# Minibinder design against a Microbacterium carbohydrate-binding protein

The target was a carbohydrate-binding protein, or possibly one domain of it, from an uncultured Microbacterium sp.

Target sequence: MAVAPAALLVAQGSAFDPASVVVTGTFADGSTRALSADEYTVTGYDTATVGTRTATVSADASLTATDAAAVEATLAVEVLRAWAATQVYNTGEAAIHDGTRWVASWWTKNQKPGDVYGPWQQQITASDGTAVWTASRIFVAGDVVVSGDARYTAKWWTRGQTPGDANGPWKKIG

Starting binder: QTLEDLRRIARSYESDEAMKEFVKEFVKLGKGSPAFDELMRAYKRKNPNEPDISDSDVDSLSDSQYDKLVEILKQ

The two are predicted to dock like this:
Amino acid sequence: MAVAPAALLVAQGSAFDPASVVVTGTFADGSTRALSADEYTVTGYDTATVGTRTATVSADASLTATDAAAVEATLAVEVLRAWAATQVYNTGEAAIHDGTRWVASWWTKNQKPGDVYGPWQQQITASDGTAVWTASRIFVAGDVVVSGDARYTAKWWTRGQTPGDANGPWKKIG
Amino acid sequence: QTLEDLRRIARSYESDEAMKEFVKEFVKLGKGSPAFDELMRAYKRKNPNEPDISDSDVDSLSDSQYDKLVEILKQ
Repeated sequence: MAVAPAALLVAQGSAFDPASVVVTGTFADGSTRALSADEYTVTGYDTATVGTRTATVSADASLTATDAAAVEATLAVEVLRAWAATQVYNTGEAAIHDGTRWVASWWTKNQKPGDVYGPWQQQITASDGTAVWTASRIFVAGDVVVSGDARYTAKWWTRGQTPGDANGPWKKIG
Repeated sequence: QTLEDLRRIARSYESDEAMKEFVKEFVKLGKGSPAFDELMRAYKRKNPNEPDISDSDVDSLSDSQYDKLVEILKQ
């Protein structure tokens, strides 16, 4: 049994949405299929408190009685507060906005995430753990990103410079 | 990445305290970038009687030096 994605970023107070994942059963005969939401149970999906935790996705007993080869999978859950205009944010504090993580570079209030040069840095991570280049995120020498189909390392501190210019701050590495 | 790009960043901040925190991080992590070199040249031009800020000194800058760097970014 597998869940994809294996990690979710969600707003505080949000309920589990079955549409956010695909749960795949692997049966004893080696066959696979997507499970419907009434064929599994999610436990430990607690969004009342900000932070990271592990939820468990379990096949329902009717499947365990018939041939499910694996009956549990883990789902990592990161809970963030949604960005709010009235909330003060200090350096390093994160908010979810339009489905992605934004990290404040320093004290900010009433400044909506989105500006390339603003106080907010968008942080997106590829499935292999590599940072995805975003225009608002500061990168420093040696940092590795993916952008499009290629990987780059930063030659020096950079913000707002799209990878691809050989004379710019990014060196293509794959 | 130029001094003007640093100024765009600085203008997005609502206080001199926020700008100073940015400057503290930039002088620590931005060494070797073209923008760092431009900032140091601007500092020397505006403060000719001040000691140059060397690579070895960036971790020990005075509050007065940070204030002067912030003023350069506010231009």

Every structure and binding outcome below was computed, and none was measured.

## 1. L29M

Binder Leu29, in helix 2, rested against target Val140. Relative to the starting design, which was the first template, L29M made a much poorer predicted binder. The mutant could not be placed reliably on the target, so its contacts were unknown. A compact, branched side chain may have suited this spot better than flexible methionine. The template was kept.

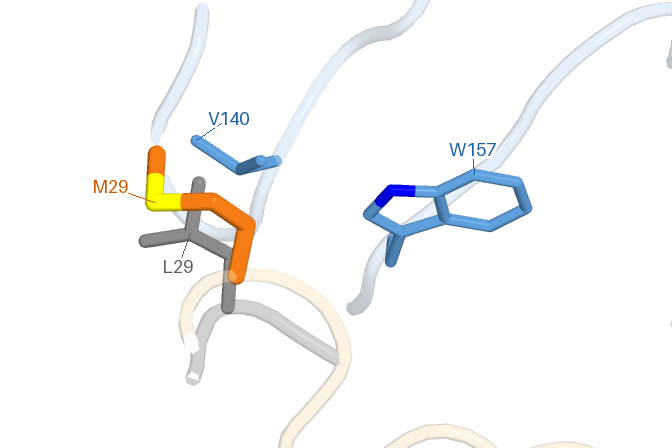
L29M near target Val140 and Trp157, with the old side chain in gray, the new one in orange and target residues in blue. Here and below, any dashes link polar atoms that lie close in one sampled model; the discussion ignores those that don't recur across predictions.

## 2. Y13L

Binder Tyr13, in the loop after helix 1, lay against target Trp106. In silico, Y13L raised affinity by a large margin. Leu13 touched the same tryptophan, and binder Phe22 lost its contact with target Trp157, so the contacts did not explain the gain. A smaller side chain with no hydroxyl to bury may have fitted the indole ring more comfortably. This mutant became the template.

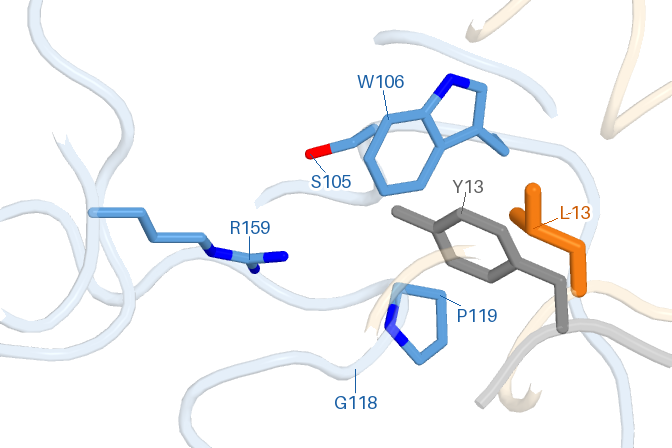
Y13L with target Trp106 and nearby Ser105, Gly118, Pro119 and Arg159.

## 3. Q1L and E14R

Gln1, at the binder's N-terminus, touched target Trp157, Thr158 and Arg159, and hydrogen-bonded to Gln161 and the Arg159 backbone. Binder Glu14, in the loop, met target Trp107. As a result of Q1L and E14R, much predicted affinity was lost, and no trustworthy complex emerged. One substitution removed a hydrogen-bonding side chain and the other reversed a charge, and either could have been responsible. Neither was kept.

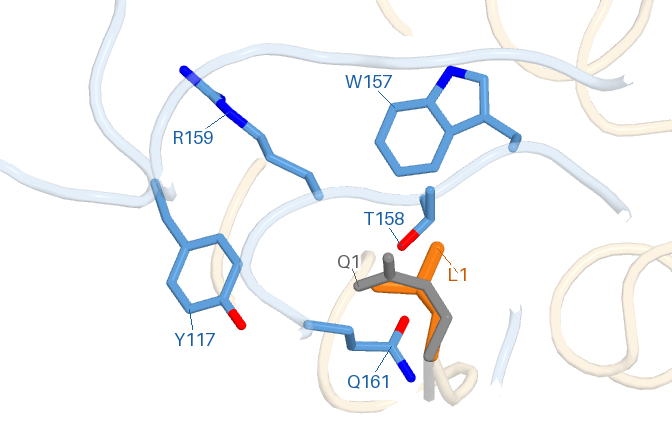
Q1L near target Tyr117, Trp157, Thr158, Arg159 and Gln161.

## 4. S12T and G30D

Binder Ser12, in helix 1, sat against target Gly118 and hydrogen-bonded to the Tyr117 backbone and, through its own backbone, to Gln111. Binder Gly30, in helix 2, only grazed target Trp157. With S12T and G30D, modelled binding came out far weaker than for the template, and the binding mode was uncertain. Threonine's branch may have crowded the target backbone, or aspartate may have brought an unwelcome charge near the tryptophan. Both were dropped.

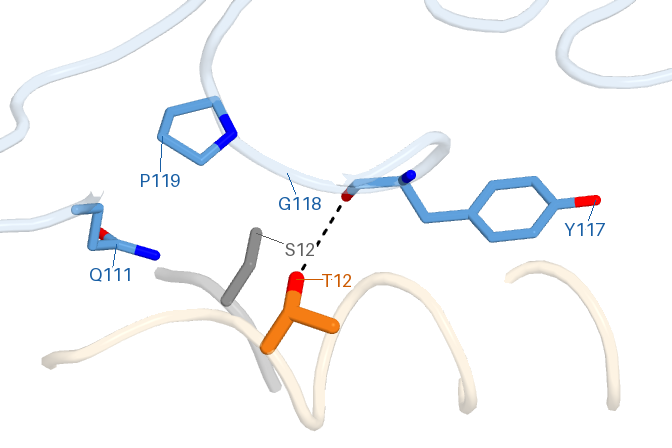
S12T beside target Gln111, Tyr117, Gly118 and Pro119.

## 5. A18Q

Binder Ala18, in helix 2, had no consistent contact with the target. When A18Q was introduced, the computed verdict for binding was impairment. Gln18 did form a hydrogen bond to the backbone of target Trp107, but that may not have repaid the cost of ordering a flexible polar side chain and stripping away its water. Alanine stayed.

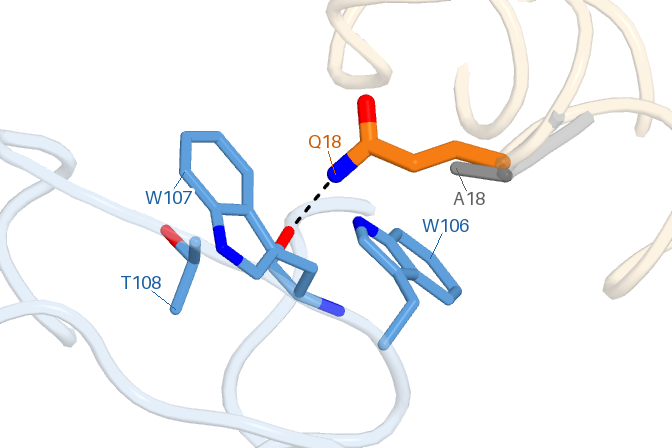
A18Q near target Trp106, Trp107 and Thr108.

## 6. D5I and R8Q

Binder Asp5 and Arg8, on neighbouring turns of helix 1, both leaned on target Tyr117. Relative to the template, D5I with R8Q made a better predicted binder. Both new residues kept the tyrosine contact, Ile5 also reached target Trp157 and Gln161, and binder Ile9 gained contact with target Arg159. Binder Gln1 lost its contact with target Trp157 and its hydrogen bonds to Arg159 and Gln161.

Replacing a carboxylate with hydrocarbon among aromatic rings was a plausible source of the gain, although the share due to R8Q was unknown. Both substitutions joined Y13L in the template.

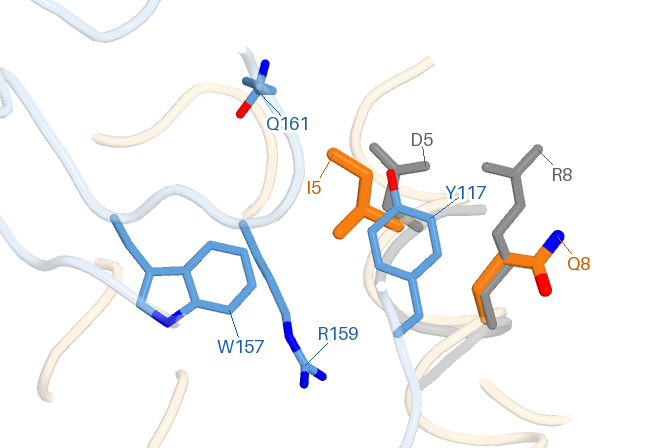
D5I and R8Q with target Tyr117, Trp157, Arg159 and Gln161.

## 7. I5L and E14V

Binder Ile5 spanned target Tyr117, Trp157 and Gln161, while binder Glu14 touched target Trp107. In silico, I5L with E14V lowered affinity. Leu5 retained only Tyr117. Val14 touched both Trp107 and Gln111 of the target, and binder Glu21 gained a hydrogen bond to target Thr91. The lost reach at position 5 may have outweighed these additions, but the substitutions were not tested separately. The template stood.

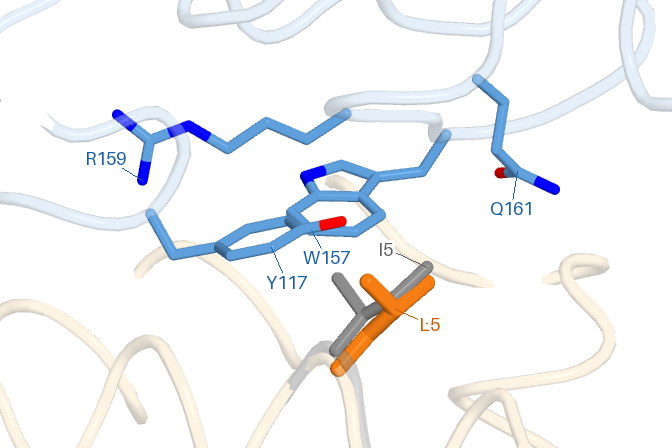
I5L near target Tyr117, Trp157, Arg159 and Gln161.

## 8. L13M

Binder Leu13 sat against target Trp106. As a result of L13M, predicted affinity was neither gained nor lost. Met13 kept that contact, and binder Phe22 regained its contact with target Trp157. The position seemed to accept either of these medium-sized nonpolar side chains. Leucine remained in the template.

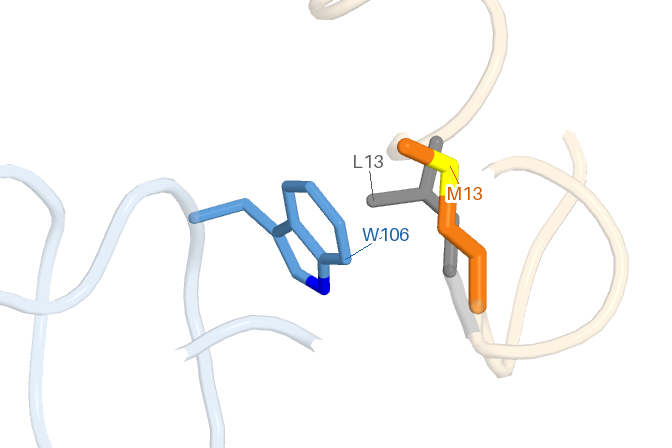
L13M beside target Trp106.

## 9. I9L and L13I

Binder Ile9, in helix 1, nestled among target Trp106, Tyr117, Trp157 and Arg159, and binder Leu13 shared Trp106 with it. With I9L and L13I, modelled binding came out about equal to the template's. Both positions kept their partners, while binder Ala18 gained contact with target Trp106 and binder Glu21 hydrogen-bonded to target Thr91. Exchanging the two isomers preserved their combined volume, which may have preserved the fit. The pair was not adopted.

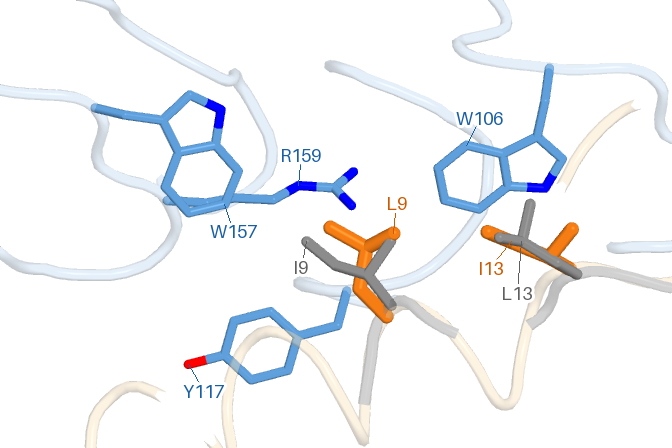
I9L and L13I with target Trp106, Tyr117, Trp157 and Arg159.

## 10. I9M

Binder Ile9 again started out touching target Trp106, Tyr117, Trp157 and Arg159. When I9M was introduced, the computed verdict for binding was no appreciable change. Met9 reached all the same residues, probably because its flexible chain could adapt to the site. Binder Ser12 gained contact with target Trp106 but lost Gly118 and its hydrogen bonds to Gln111 and Tyr117. Isoleucine was retained.

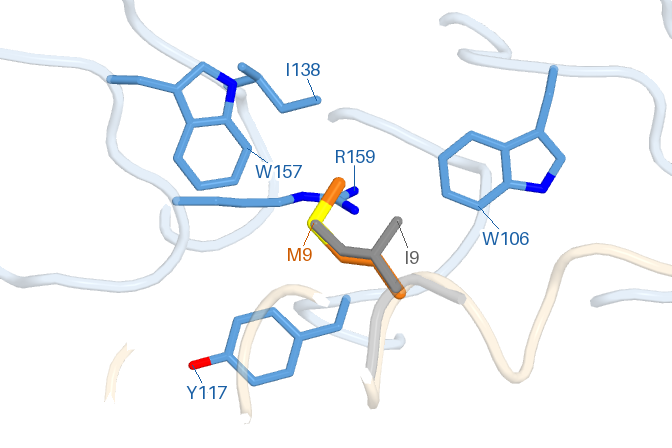
I9M among target Trp106, Tyr117, Ile138, Trp157 and Arg159.

## 11. F26M and P34D

Binder Phe26, in helix 2, lay against target Trp157, and binder Pro34, at the start of helix 3, against target Trp156. Relative to the template, F26M with P34D made a far poorer predicted binder, with no dependable placement on the target. Each substitution removed a ring from beside a tryptophan, and aspartate also added a charge. Either could have weakened the nonpolar packing, and both were discarded.

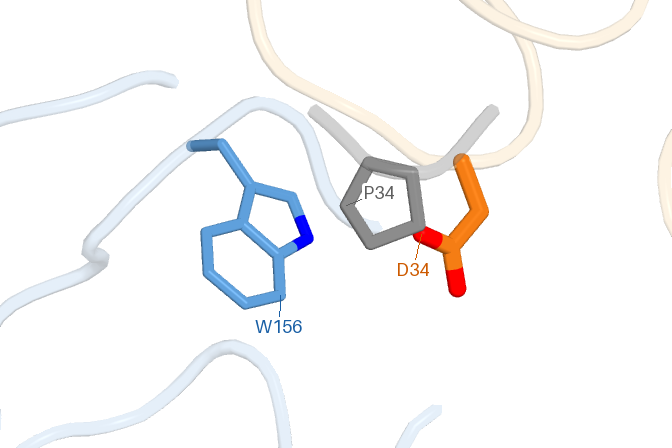
P34D beside target Trp156.

## 12. I9L

Binder Ile9, in contact with target Trp106, Tyr117, Trp157 and Arg159, was changed this time with binder Leu13 left in place. In silico, I9L alone lowered affinity sharply. Leu9 held Trp106 and Arg159 but lost Tyr117 and Trp157, although binder Phe22 picked up the latter.

Leucine had been tolerated here alongside Ile13 in mutant 9, which suggested that positions 9 and 13 packed as a unit and that the branching of one had to complement the other. The template did not change.

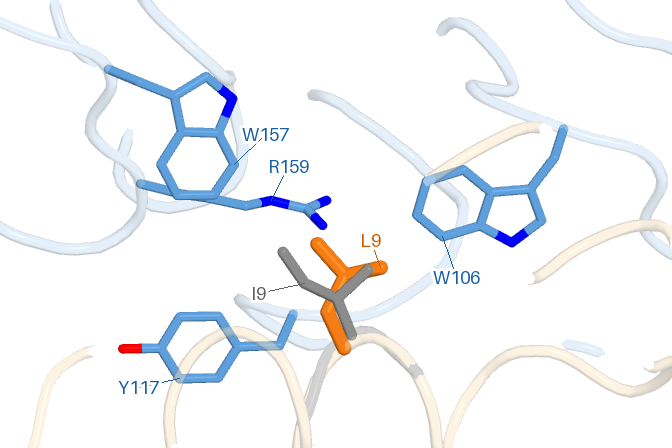
I9L with target Trp106, Tyr117, Trp157 and Arg159.

## 13. I5K

Binder Ile5 bridged target Tyr117, Trp157 and Gln161. As a result of I5K, predicted affinity was lost. Lys5 touched only Tyr117, and binder Ile9 no longer met target Arg159. Aspartate and leucine at position 5 had also reached only the tyrosine, so isoleucine's shape probably mattered as well as its hydrophobicity. A positive charge near target Arg159 may have added to the penalty. Ile5 stayed.

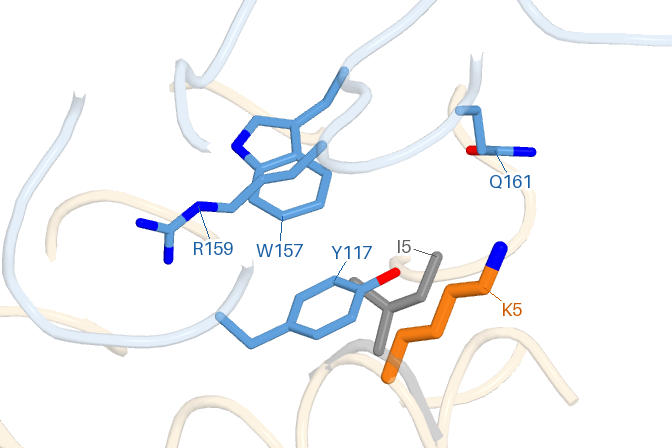
I5K near target Tyr117, Trp157, Arg159 and Gln161.

## 14. I9A

Binder Ile9 filled the space between target Trp106, Tyr117, Trp157 and Arg159. With I9A, modelled binding came out far weaker than for the template, and the complex was too uncertain for contacts to be assigned. A lone methyl group probably left a gap among the aromatic rings that isoleucine or methionine could fill. The substitution was rejected.

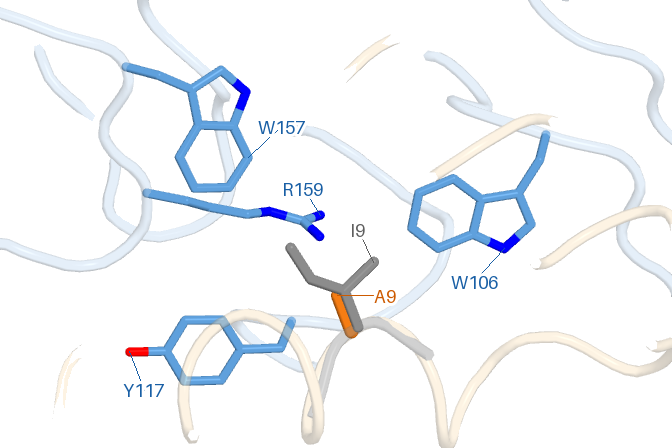
I9A among target Trp106, Tyr117, Trp157 and Arg159.

## 15. S12H

Binder Ser12 touched target Gly118 and hydrogen-bonded to Gln111 and the Tyr117 backbone. When S12H was introduced, the computed verdict for binding was improvement. His12 kept the backbone hydrogen bond to target Gln111 and gave up the one to Tyr117, instead lying against Asp115, Tyr117 and Gly118. Binder Glu21 also gained contact with target Trp106. The flat, polar imidazole probably covered more of this target loop than serine could. This mutant became the template.

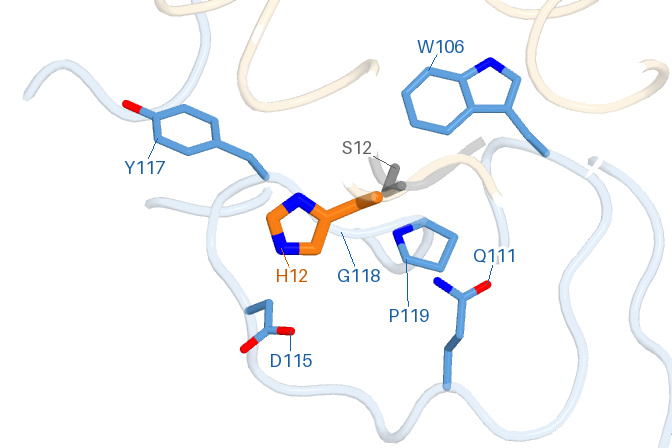
S12H with target Trp106, Gln111, Asp115, Tyr117, Gly118 and Pro119.

## What the predictions favored

The best design was mutant 15, carrying D5I, R8Q, S12H and Y13L. It was predicted to bind far better than the starting design, with a confidently modelled interface.

Final binder: QTLEILRQIARHLESDEAMKEFVKEFVKLGKGSPAFDELMRAYKRKNPNEPDISDSDVDSLSDSQYDKLVEILKQ

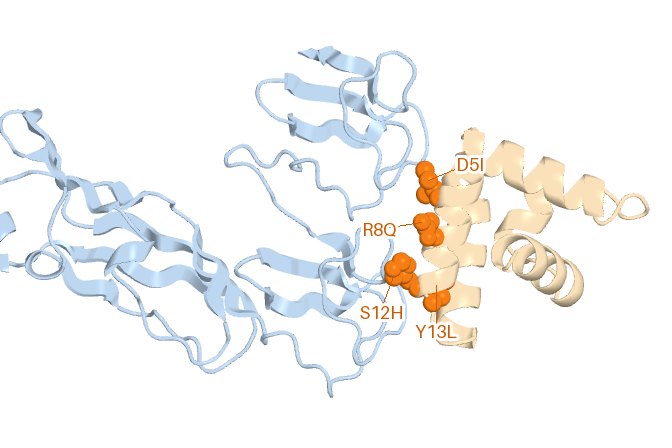
The final complex, with the target in pale blue, the binder in pale orange and the side chains that differ from the start as orange spheres.

The predictions favored closely fitted nonpolar side chains against the target's aromatic loop residues Trp106, Tyr117 and Trp157. Binder position 9 lay between them and needed the bulk of isoleucine or methionine, with leucine tolerated only alongside Ile13. At binder position 13, leucine or methionine suited target Trp106 much better than tyrosine. Isoleucine was preferred at binder position 5, where it linked target Tyr117, Trp157 and Gln161. Binder position 12 favored histidine over serine against the more polar surface of target Gln111, Asp115 and Gly118.

Around this core, binder Gln8 met target Tyr117, Phe22 met Trp106, Leu6 and Phe26 met Trp157, and Ser33 and Pro34 met Trp156. At the polar rim, binder Glu14 touched target Gln111, Ser15 and Glu17 touched Trp107, and Glu21 hydrogen-bonded to Thr91 and the Trp107 backbone. None of these binder residues was varied on its own.

The predictions argued against alanine at binder position 9, lysine at 5, glutamine at 18 and methionine at 29, and against replacing Phe26 and Pro34 together with methionine and aspartate. An added hydrogen bond did not ensure stronger predicted binding, and even an exchange of isomers was best judged together with the neighbouring side chains.